Editing a minibinder against ApaG from Piscirickettsia

The starting design was a helical minibinder of 73 residues, modelled with its second and third helices, and the loop between them, lying against strands and loops of the target, ApaG from Piscirickettsia.

Target sequence: MNYPEDLEHSIQIEVETHYNEELSIPEENYYIFSYTITIYNNSPVSTRLTHRYWTITDGNGKVETADGAGVVGTQPYIEAGSNYQYSSGAVLETPFGIMQGCYDMVTDQGYPFKAKIQPFTLLQSHLTLH

Starting binder sequence: MDKEIKKIYEAVKNLLKELAKYNSKKEVEREMYKIMKELQKEYDLDFKDFEELHKKLSEVIEEIFKEKGKEKQ

Computed backbone of the complex, before any changes:
Amino acid sequence: MNYPEDLEHSIQIEVETHYNEELSIPEENYYIFSYTITIYNNSPVSTRLTHRYWTITDGNGKVETADGAGVVGTQPYIEAGSNYQYSSGAVLETPFGIMQGCYDMVTDQGYPFKAKIQPFTLLQSHLTLH
Amino acid sequence: MDKEIKKIYEAVKNLLKELAKYNSKKEVEREMYKIMKELQKEYDLDFKDFEELHKKLSEVIEEIFKEKGKEKQ
């Protein structure tokens, strides 16, 4: 049974991002973004998200990582056919950047696999042309 | 604000009060921004908690420097 490849393709990840204008201070090169992630478990097995691994690349090409246990203070259990949604934030020194990474997942039977997160853009809200 | 986030708030608040003894308001604000970035990388706060913590720490800085202005009068 080829669990890693089948399970990875059965986890669908959607991302929405927002620039937080209220807290951001562009004149200090301080840009705050929120991102909302929805993880769909389209597999026949329930799984737990145990770790996150992020690579964040800003507009100056600076690369940083953010790794740790779980997400937003929890290791969510995602039943077969269900989903989990959470919102977190990122602070950049530039008005745009790219995030990518993966989650460590463990099935009910203890089978580990990774769910890959496709690169997505953090972007300061649209410019108004004058 | 949950119990763990409150511990973070109190620790950073105390740090900002110490920094304010020897630094300008803008310098203290810049240090708070650096702290918030590193905290978010380390703790991955839910965005609502991150936003609340950021706002409350900004208020602490405002209060510290408002009181320093009163004491000089």
């Amino acid at each position: 049974m080829n669990y890693p490849e089948d399970l990875e393709h059965s986890i669908q990840i959607e991302v929405e991002t927002h620039y937080n204008e209220e807290l951001s201070i562009p004149e200090e090169n301080y840009y705050i973004f929120s991102y909302t992630i929805t993880i769909y478990n389209n597999s026949p097995v329930s799984t737990r998200l145990t770790h996150r691994y992020w690579t964040i690349t800003d507009g100056n090409g600076k690369v940083e990582t953010a790794d740790g246990a779980g997400v937003v203070g929890t290791q969510p259990y995602i039943e077969a056919g269900s989903n989990y949604q959470y919102s977190s934030g990122a602070v950049l020194e530039t008005p745009f950047g790219i995030m990518q990474g993966c989650y460590d997942m463990v099935t009910d039977q203890g089978y580990p696999f990774k769910a890959k997160i496709q690169p997505f853009t953090l972007l300061q809200s649209h410019l108004t042309l004058h | 604000m949950d119990k763990e986030i409150k511990k973070i708030y109190e620790a950073v608040k105390n740090l900002l009060k110490e920094l304010a003894k020897y630094n300008s308001k803008k310098e203290v604000e810049r240090e708070m921004y650096k702290i918030m970035k590193e905290l978010q990388k380390e703790y991955d706060l839910d965005f609502k908690d991150f936003e609340e913590l950021h706002k409350k720490l900004s208020e602490v800085i405002e209060e510290i420097f408002k009181e320093k202005g009163k004491e000089k009068q």

All structures and binding effects described here came from computation rather than measurement. In the starting model, binder helix 2 ran from target E28 across target G89 and V91, the connecting loop met target R52, V72 and S88, and helix 3 covered target I32 and L23. Each variant was built on the best design so far, called the reference, and compared with it.

Applied to the reference, M36L was predicted to disfavor binding. M36, in helix 2, had only grazed target Y30, and the variant could not be placed on the target with confidence. Leucine branches where methionine is slender and flexible, but so slight a contact did not explain the loss.

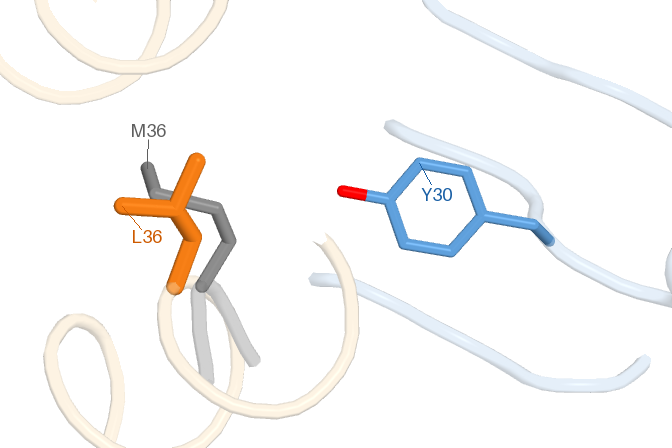
M36L, laid onto the earlier pose near target Y30, with the old side chain gray, the new one orange and target residues blue. Dashes in these pictures mark polar contacts in a single prediction; the text follows the consensus of the predictions, so the two can differ.

The computed verdict on Y33H/F50Y was detrimental. Y33 in helix 2 had rested against target I25, E28 and Y30, and F50 in helix 3 against target I32 and V91. No reliable complex emerged. A smaller ring at 33 or a hydroxyl in the nonpolar contact at 50 could have been responsible.

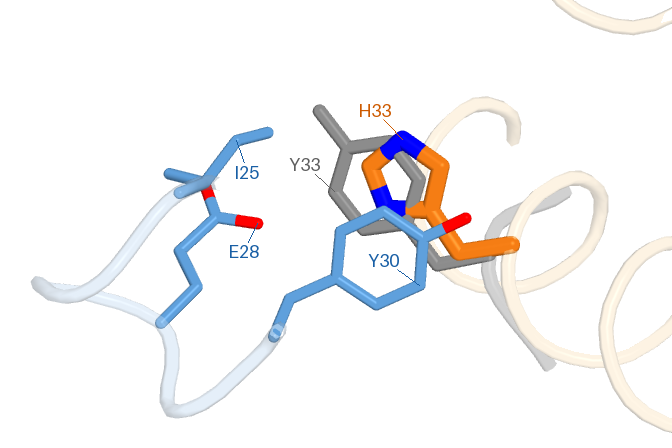
Y33H with target I25, E28 and Y30.

The K26R/Q40K variant was predicted to leave the binder much less able to bind the target. In helix 2, K26 had formed a salt bridge with target E28, while Q40 had hydrogen-bonded to target S88 and the backbone of G89. The variant's pose was uncertain. K26R preserved charge, making the new charge at 40 the likelier, though unproven, cause.

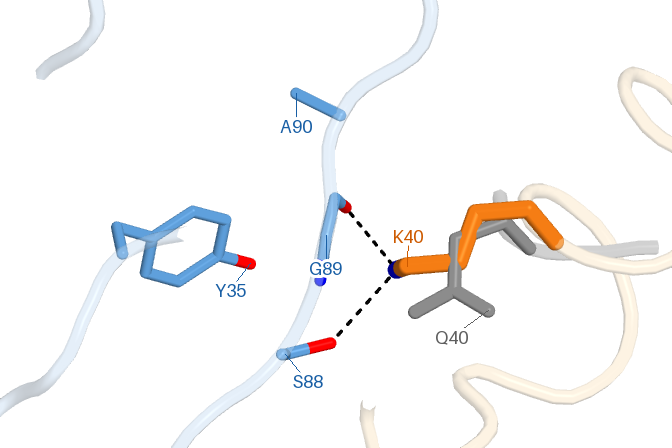
Q40K with target Y35, S88, G89 and A90.

Applied to the reference, E42D/D44L/F50R strongly disfavored binding in the model. Binder E42 had merely brushed target R52, but D44, in the loop, had made a salt bridge to it and hydrogen bonds to target V72 and S88. Leucine cannot supply such polar side-chain contacts, and arginine brought charge to the nonpolar site of F50. With no dependable pose, these effects could not be separated.

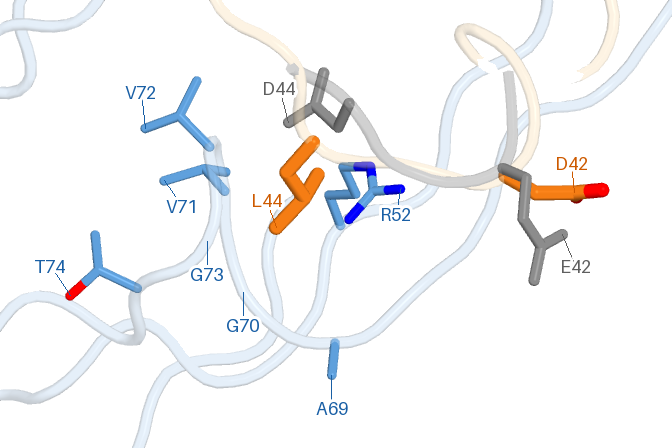
D44L and E42D, laid onto the earlier pose near target R52, V71 and V72.

H54M was computed to be highly detrimental. H54, in helix 3, had lain against target L23 and Y30 and hydrogen-bonded to Y30. The variant found no convincing position, suggesting that a flexible, nonpolar chain could not replace a ring that both packed and hydrogen-bonded.

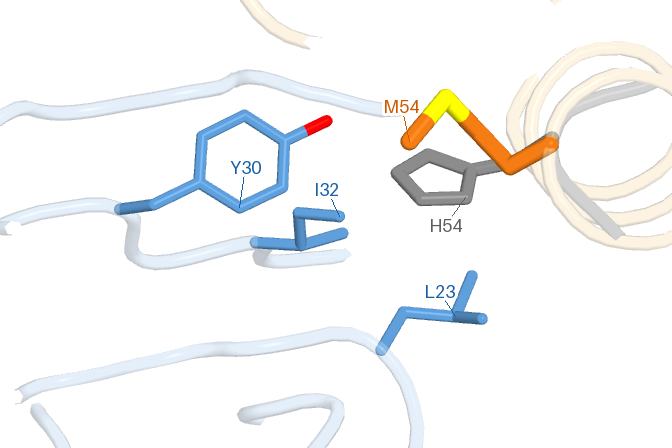
H54M, laid onto the earlier pose near target L23, Y30 and I32.

The D44N variant was expected to bind the target less well, and its placement was uncertain. Asparagine has nearly the shape of aspartate but no charge, so this single edit pointed to the value of the binder's salt bridge with target R52.

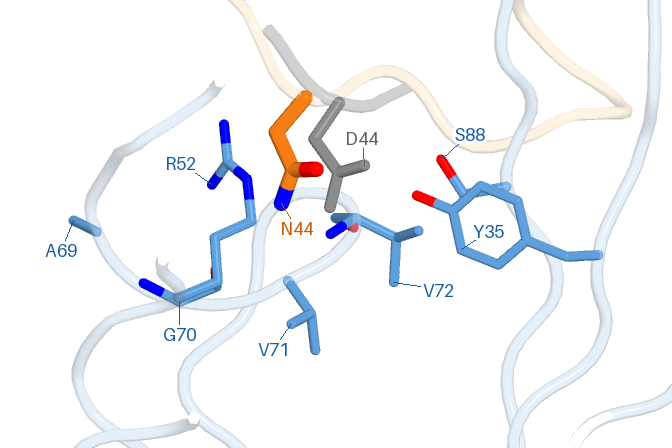
D44N, laid onto the earlier pose near target R52, V72 and S88.

Applied to the reference, Y33R was predicted to favor binding strongly. Arginine kept the tyrosine's packing against target I25, E28 and Y30 and added a salt bridge with E28. Its long chain apparently served in place of the ring while its positive tip complemented the acidic target loop. This variant became the reference.

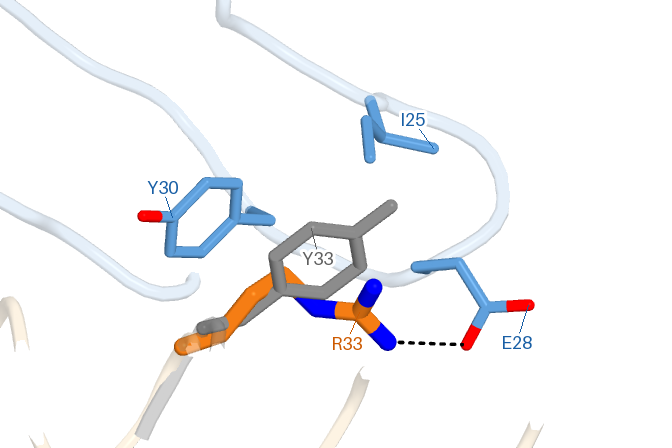
Y33R with target I25, E28 and Y30.

The computed verdict on Q40R was sharply detrimental. Binder Q40 had hydrogen-bonded to target S88; arginine instead reached target I56, G89 and A90 and bonded to the G89 backbone. Elsewhere, binder R30 lost its salt bridge with target E28, and binder E42 its backbone hydrogen bond to target R52. A long, charged side chain on this largely nonpolar patch may have displaced helix 2.

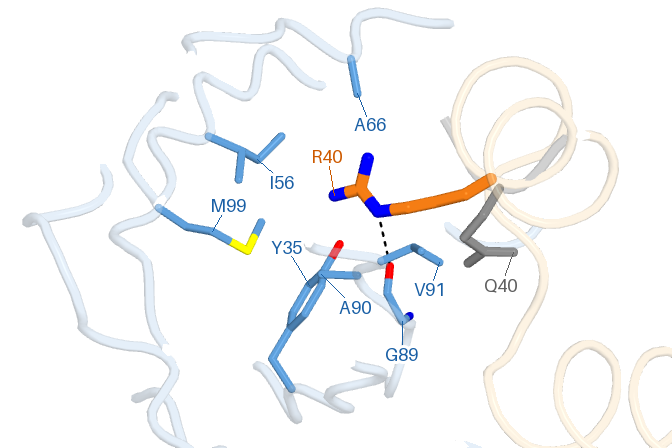
Q40R with target I56, G89, A90 and V91.

The E51T variant was predicted to leave the binder better able to bind. E51, in helix 3, had hydrogen-bonded to target N20 and packed against L23, but sat near the like charge of target E22. Threonine kept only the L23 contact, so relief of repulsion probably outweighed the lost hydrogen bond. The edit was carried forward.

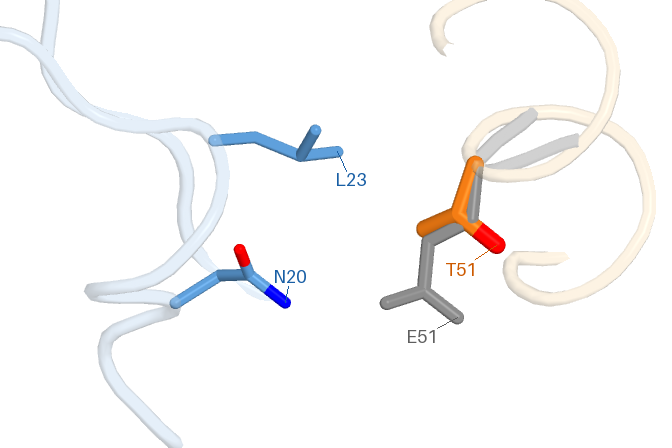
E51T with target N20 and L23.

Applied to the reference, F47L/K55A greatly weakened predicted binding. Both sites lay in helix 3. Leucine retained the phenylalanine's contacts with target S34, S87 and S88 but no longer reached N20, I32 or G89. Alanine gave up the lysine's salt bridge with target E22 and its packing on L23. Either shortening could have been costly.

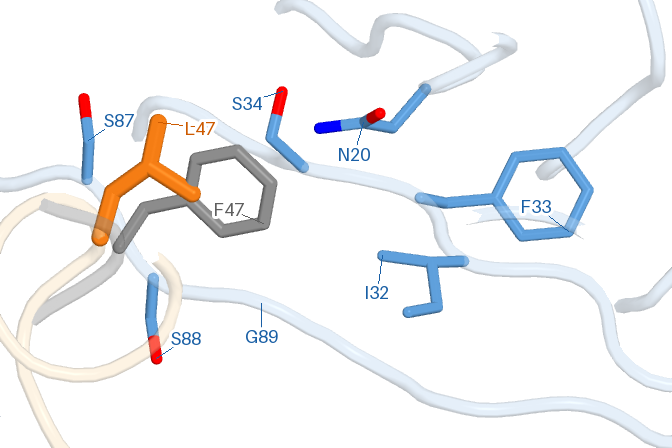
F47L with target N20, I32, S34, S87, S88 and G89.

Q40Y/D44Y was computed to be very detrimental. Binder Y40 exchanged the hydrogen bond to target S88 for contact with G89. Binder Y44 packed widely and hydrogen-bonded to target Y35, W54 and Y86, but lacked the R52 salt bridge and the bonds to V72. Binder K37 also lost its salt bridge with target E93, and binder E42 its bond to R52. The new contacts apparently did not compensate for the lost charge pairing or the bulk of the rings.

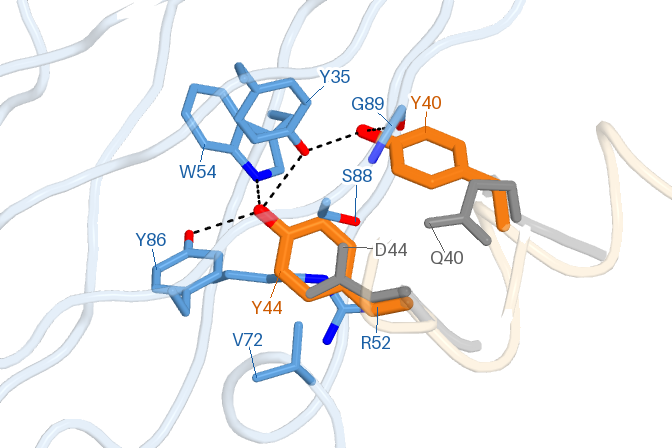
D44Y and Q40Y with target Y35, R52, W54, Y86 and G89.

The R33Y/Y43K/F47Q variant was expected to be far less able to bind, and it yielded no trustworthy pose. It undid the favorable arginine at 33, changed a helix 2 tyrosine that scarcely met target R52, and replaced the broadly packed F47 ring with a polar amide. The changes at 33 and 47 were plausible causes, though neither was isolated here.

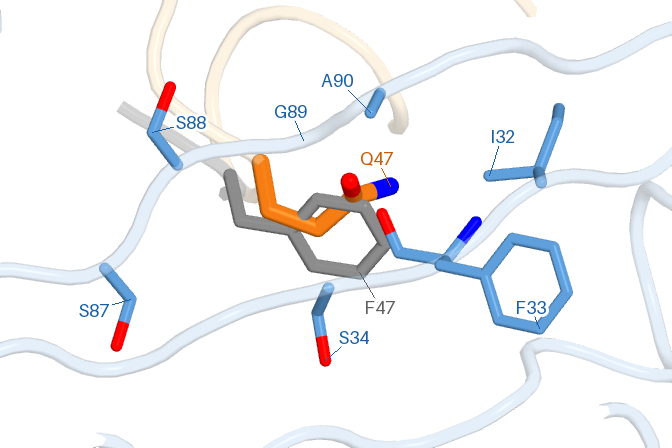
F47Q, laid onto the earlier pose near target I32, S34, S87 and G89.

Applied to the reference, K17E/Q40L was predicted to favor binding. Position 17, in helix 1, made no lasting target contact before or after. Leucine at 40 traded the hydrogen bond to target S88 for packing on G89 and A90, small residues suited to a compact nonpolar partner. This may have outweighed the loss of binder K37's bridge to target E93 and binder F50's contact with target V91, although K17E could have contributed indirectly. Both edits were kept.

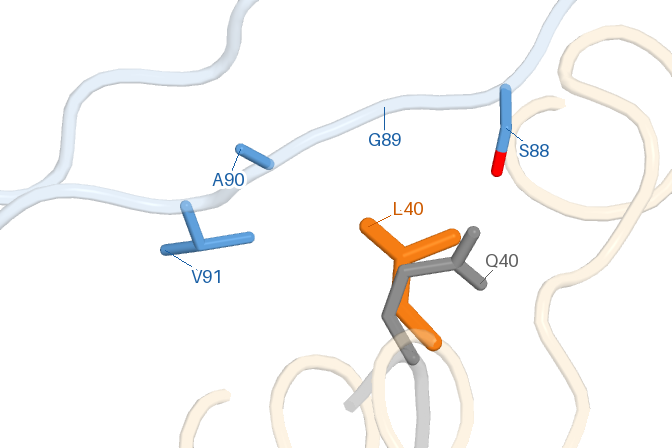
Q40L with target S88, G89, A90 and V91.

The computed verdict on F50R was severely detrimental. Binder F50 had still rested on target I32, and with arginine no credible complex was obtained. This nonpolar site seemed intolerant of charge, consistent with the earlier variant containing F50R.

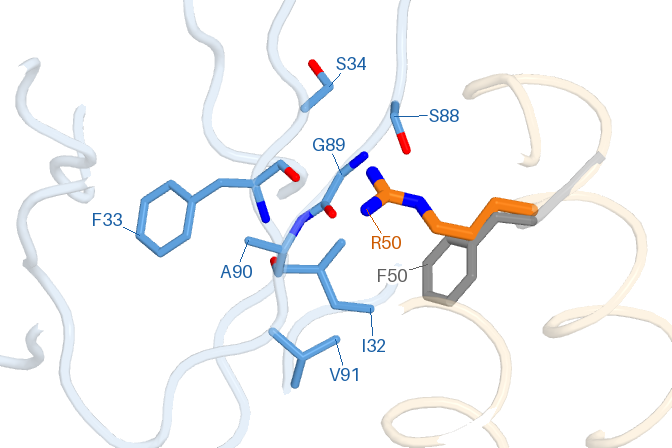
F50R, laid onto the earlier pose near target I32, G89 and V91.

The R33K/T51S variant was predicted to be less able to bind. Lysine kept the salt bridge with target E28 and the contact with Y30, but lost the packing on I25 and E28. Serine, lacking threonine's methyl group, hardly reached target L23. Both edits preserved the general chemistry while reducing packing, which probably accounted for the decline.

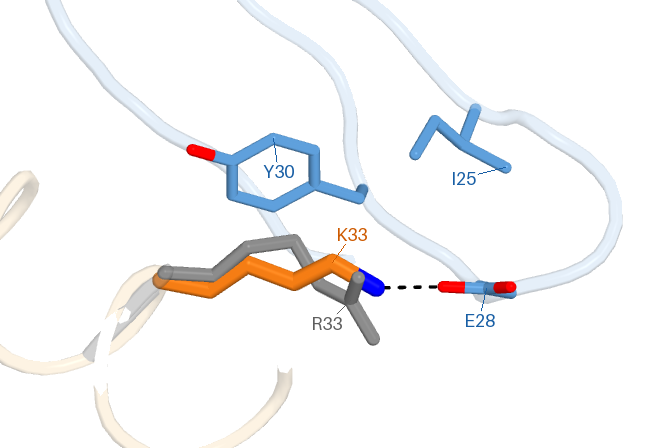
R33K with target I25, E28 and Y30.

Applied to the reference, D44N/T51P/K55E strongly disfavored modelled binding. Binder N44 still hydrogen-bonded to target R52, S88 and V72, but the salt bridge was gone. Proline kept the contact with target L23, though it may have strained helix 3, while binder E55 lost the bridge to target E22 and most contact with L23. Binder F50 gained contact with L23, and F47 lost target N20. The missing charge pairs offered a likely explanation.

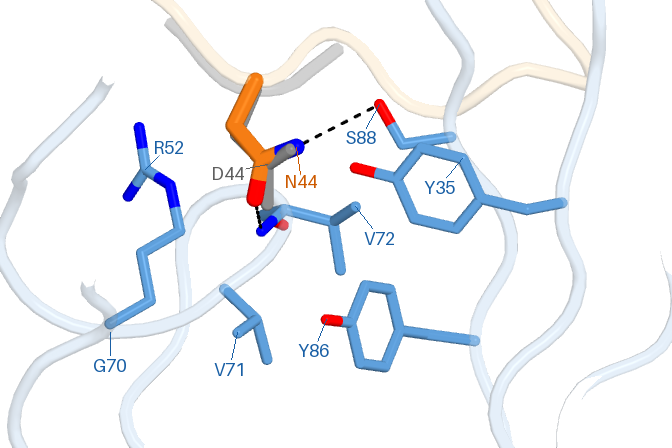
D44N with target R52, V72 and S88.

L40F was computed to be detrimental. The ring kept leucine's contacts with target G89 and A90 and extended to V91, but binder E42 lost its backbone hydrogen bond to target R52. Phenylalanine was perhaps too bulky to let helix 2 sit as before.

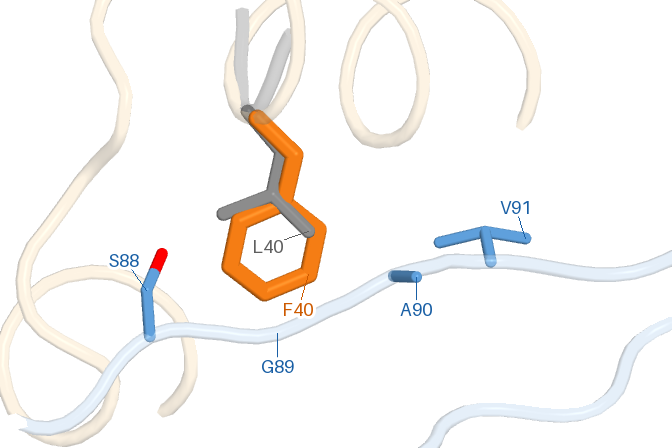
L40F with target G89, A90 and V91.

The K37P/K41L/D44E variant was expected to leave the binder better able to bind. In helix 2, P37 still packed on target V91, shedding both a salt bridge with E64 and an unfavorable approach to K62. Binder L41 also gave up a bridge to target E64, while keeping its A66 contact and backbone bond to R52. Binder E44 preserved the R52 salt bridge and the backbone pairing with V72, and exchanged aspartate's other hydrogen bonds for bonds to target Y35, W54 and Y86. The longer acid thus reached the partners Y44 had found without sacrificing charge, though no edit could be credited alone. All three were kept.

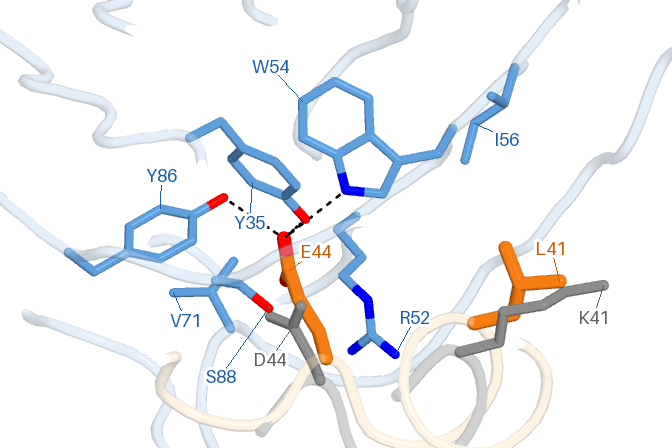
D44E and K41L with target Y35, R52, W54 and Y86.

This variant was the best overall, carrying K17E/Y33R/K37P/Q40L/K41L/D44E/E51T. Its interface was modelled with confidence, and its predicted binding was far better than that of the starting design.

Final binder sequence: MDKEIKKIYEAVKNLLEELAKYNSKKEVEREMRKIMPELLLEYELDFKDFTELHKKLSEVIEEIFKEKGKEKQ

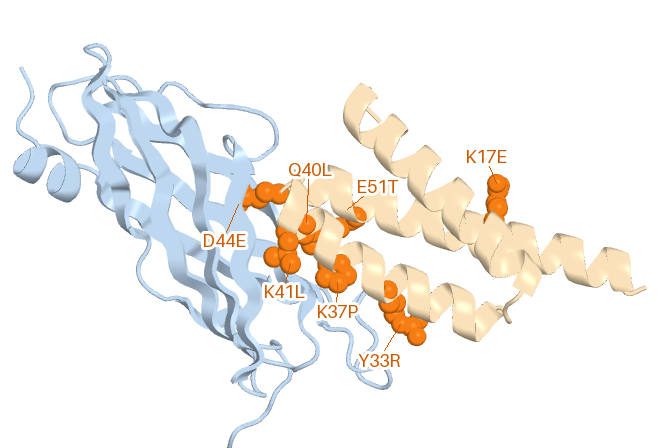
The final complex, with the target pale blue, the binder pale orange and side chains that differ from the start as orange spheres.

For this target, the predictions favored an acid at binder position 44 paired with target R52, with glutamate also reaching Y35, W54 and Y86, while the binder backbone at 44, 45 and 47 bonded to target V72, S88 and S87. They favored phenylalanines at 47 and 50 over the strand surface around target I32, a medium-sized nonpolar residue at 40 over G89 and A90, and histidine at 54 against Y30. Near the target's acidic loop, the preferred residues were arginine at 33 for E28, lysine at 55 for E22, and uncharged threonine at 51 against L23, although the evidence for 47 and 55 came only from combined edits. The salt bridges to target E64 appeared dispensable. The predictions argued against removing the charge at 44, placing positive charge at 40 or 50, crowding 40 with a ring, shrinking 47, replacing M36 with leucine, or setting an acid beside target E22.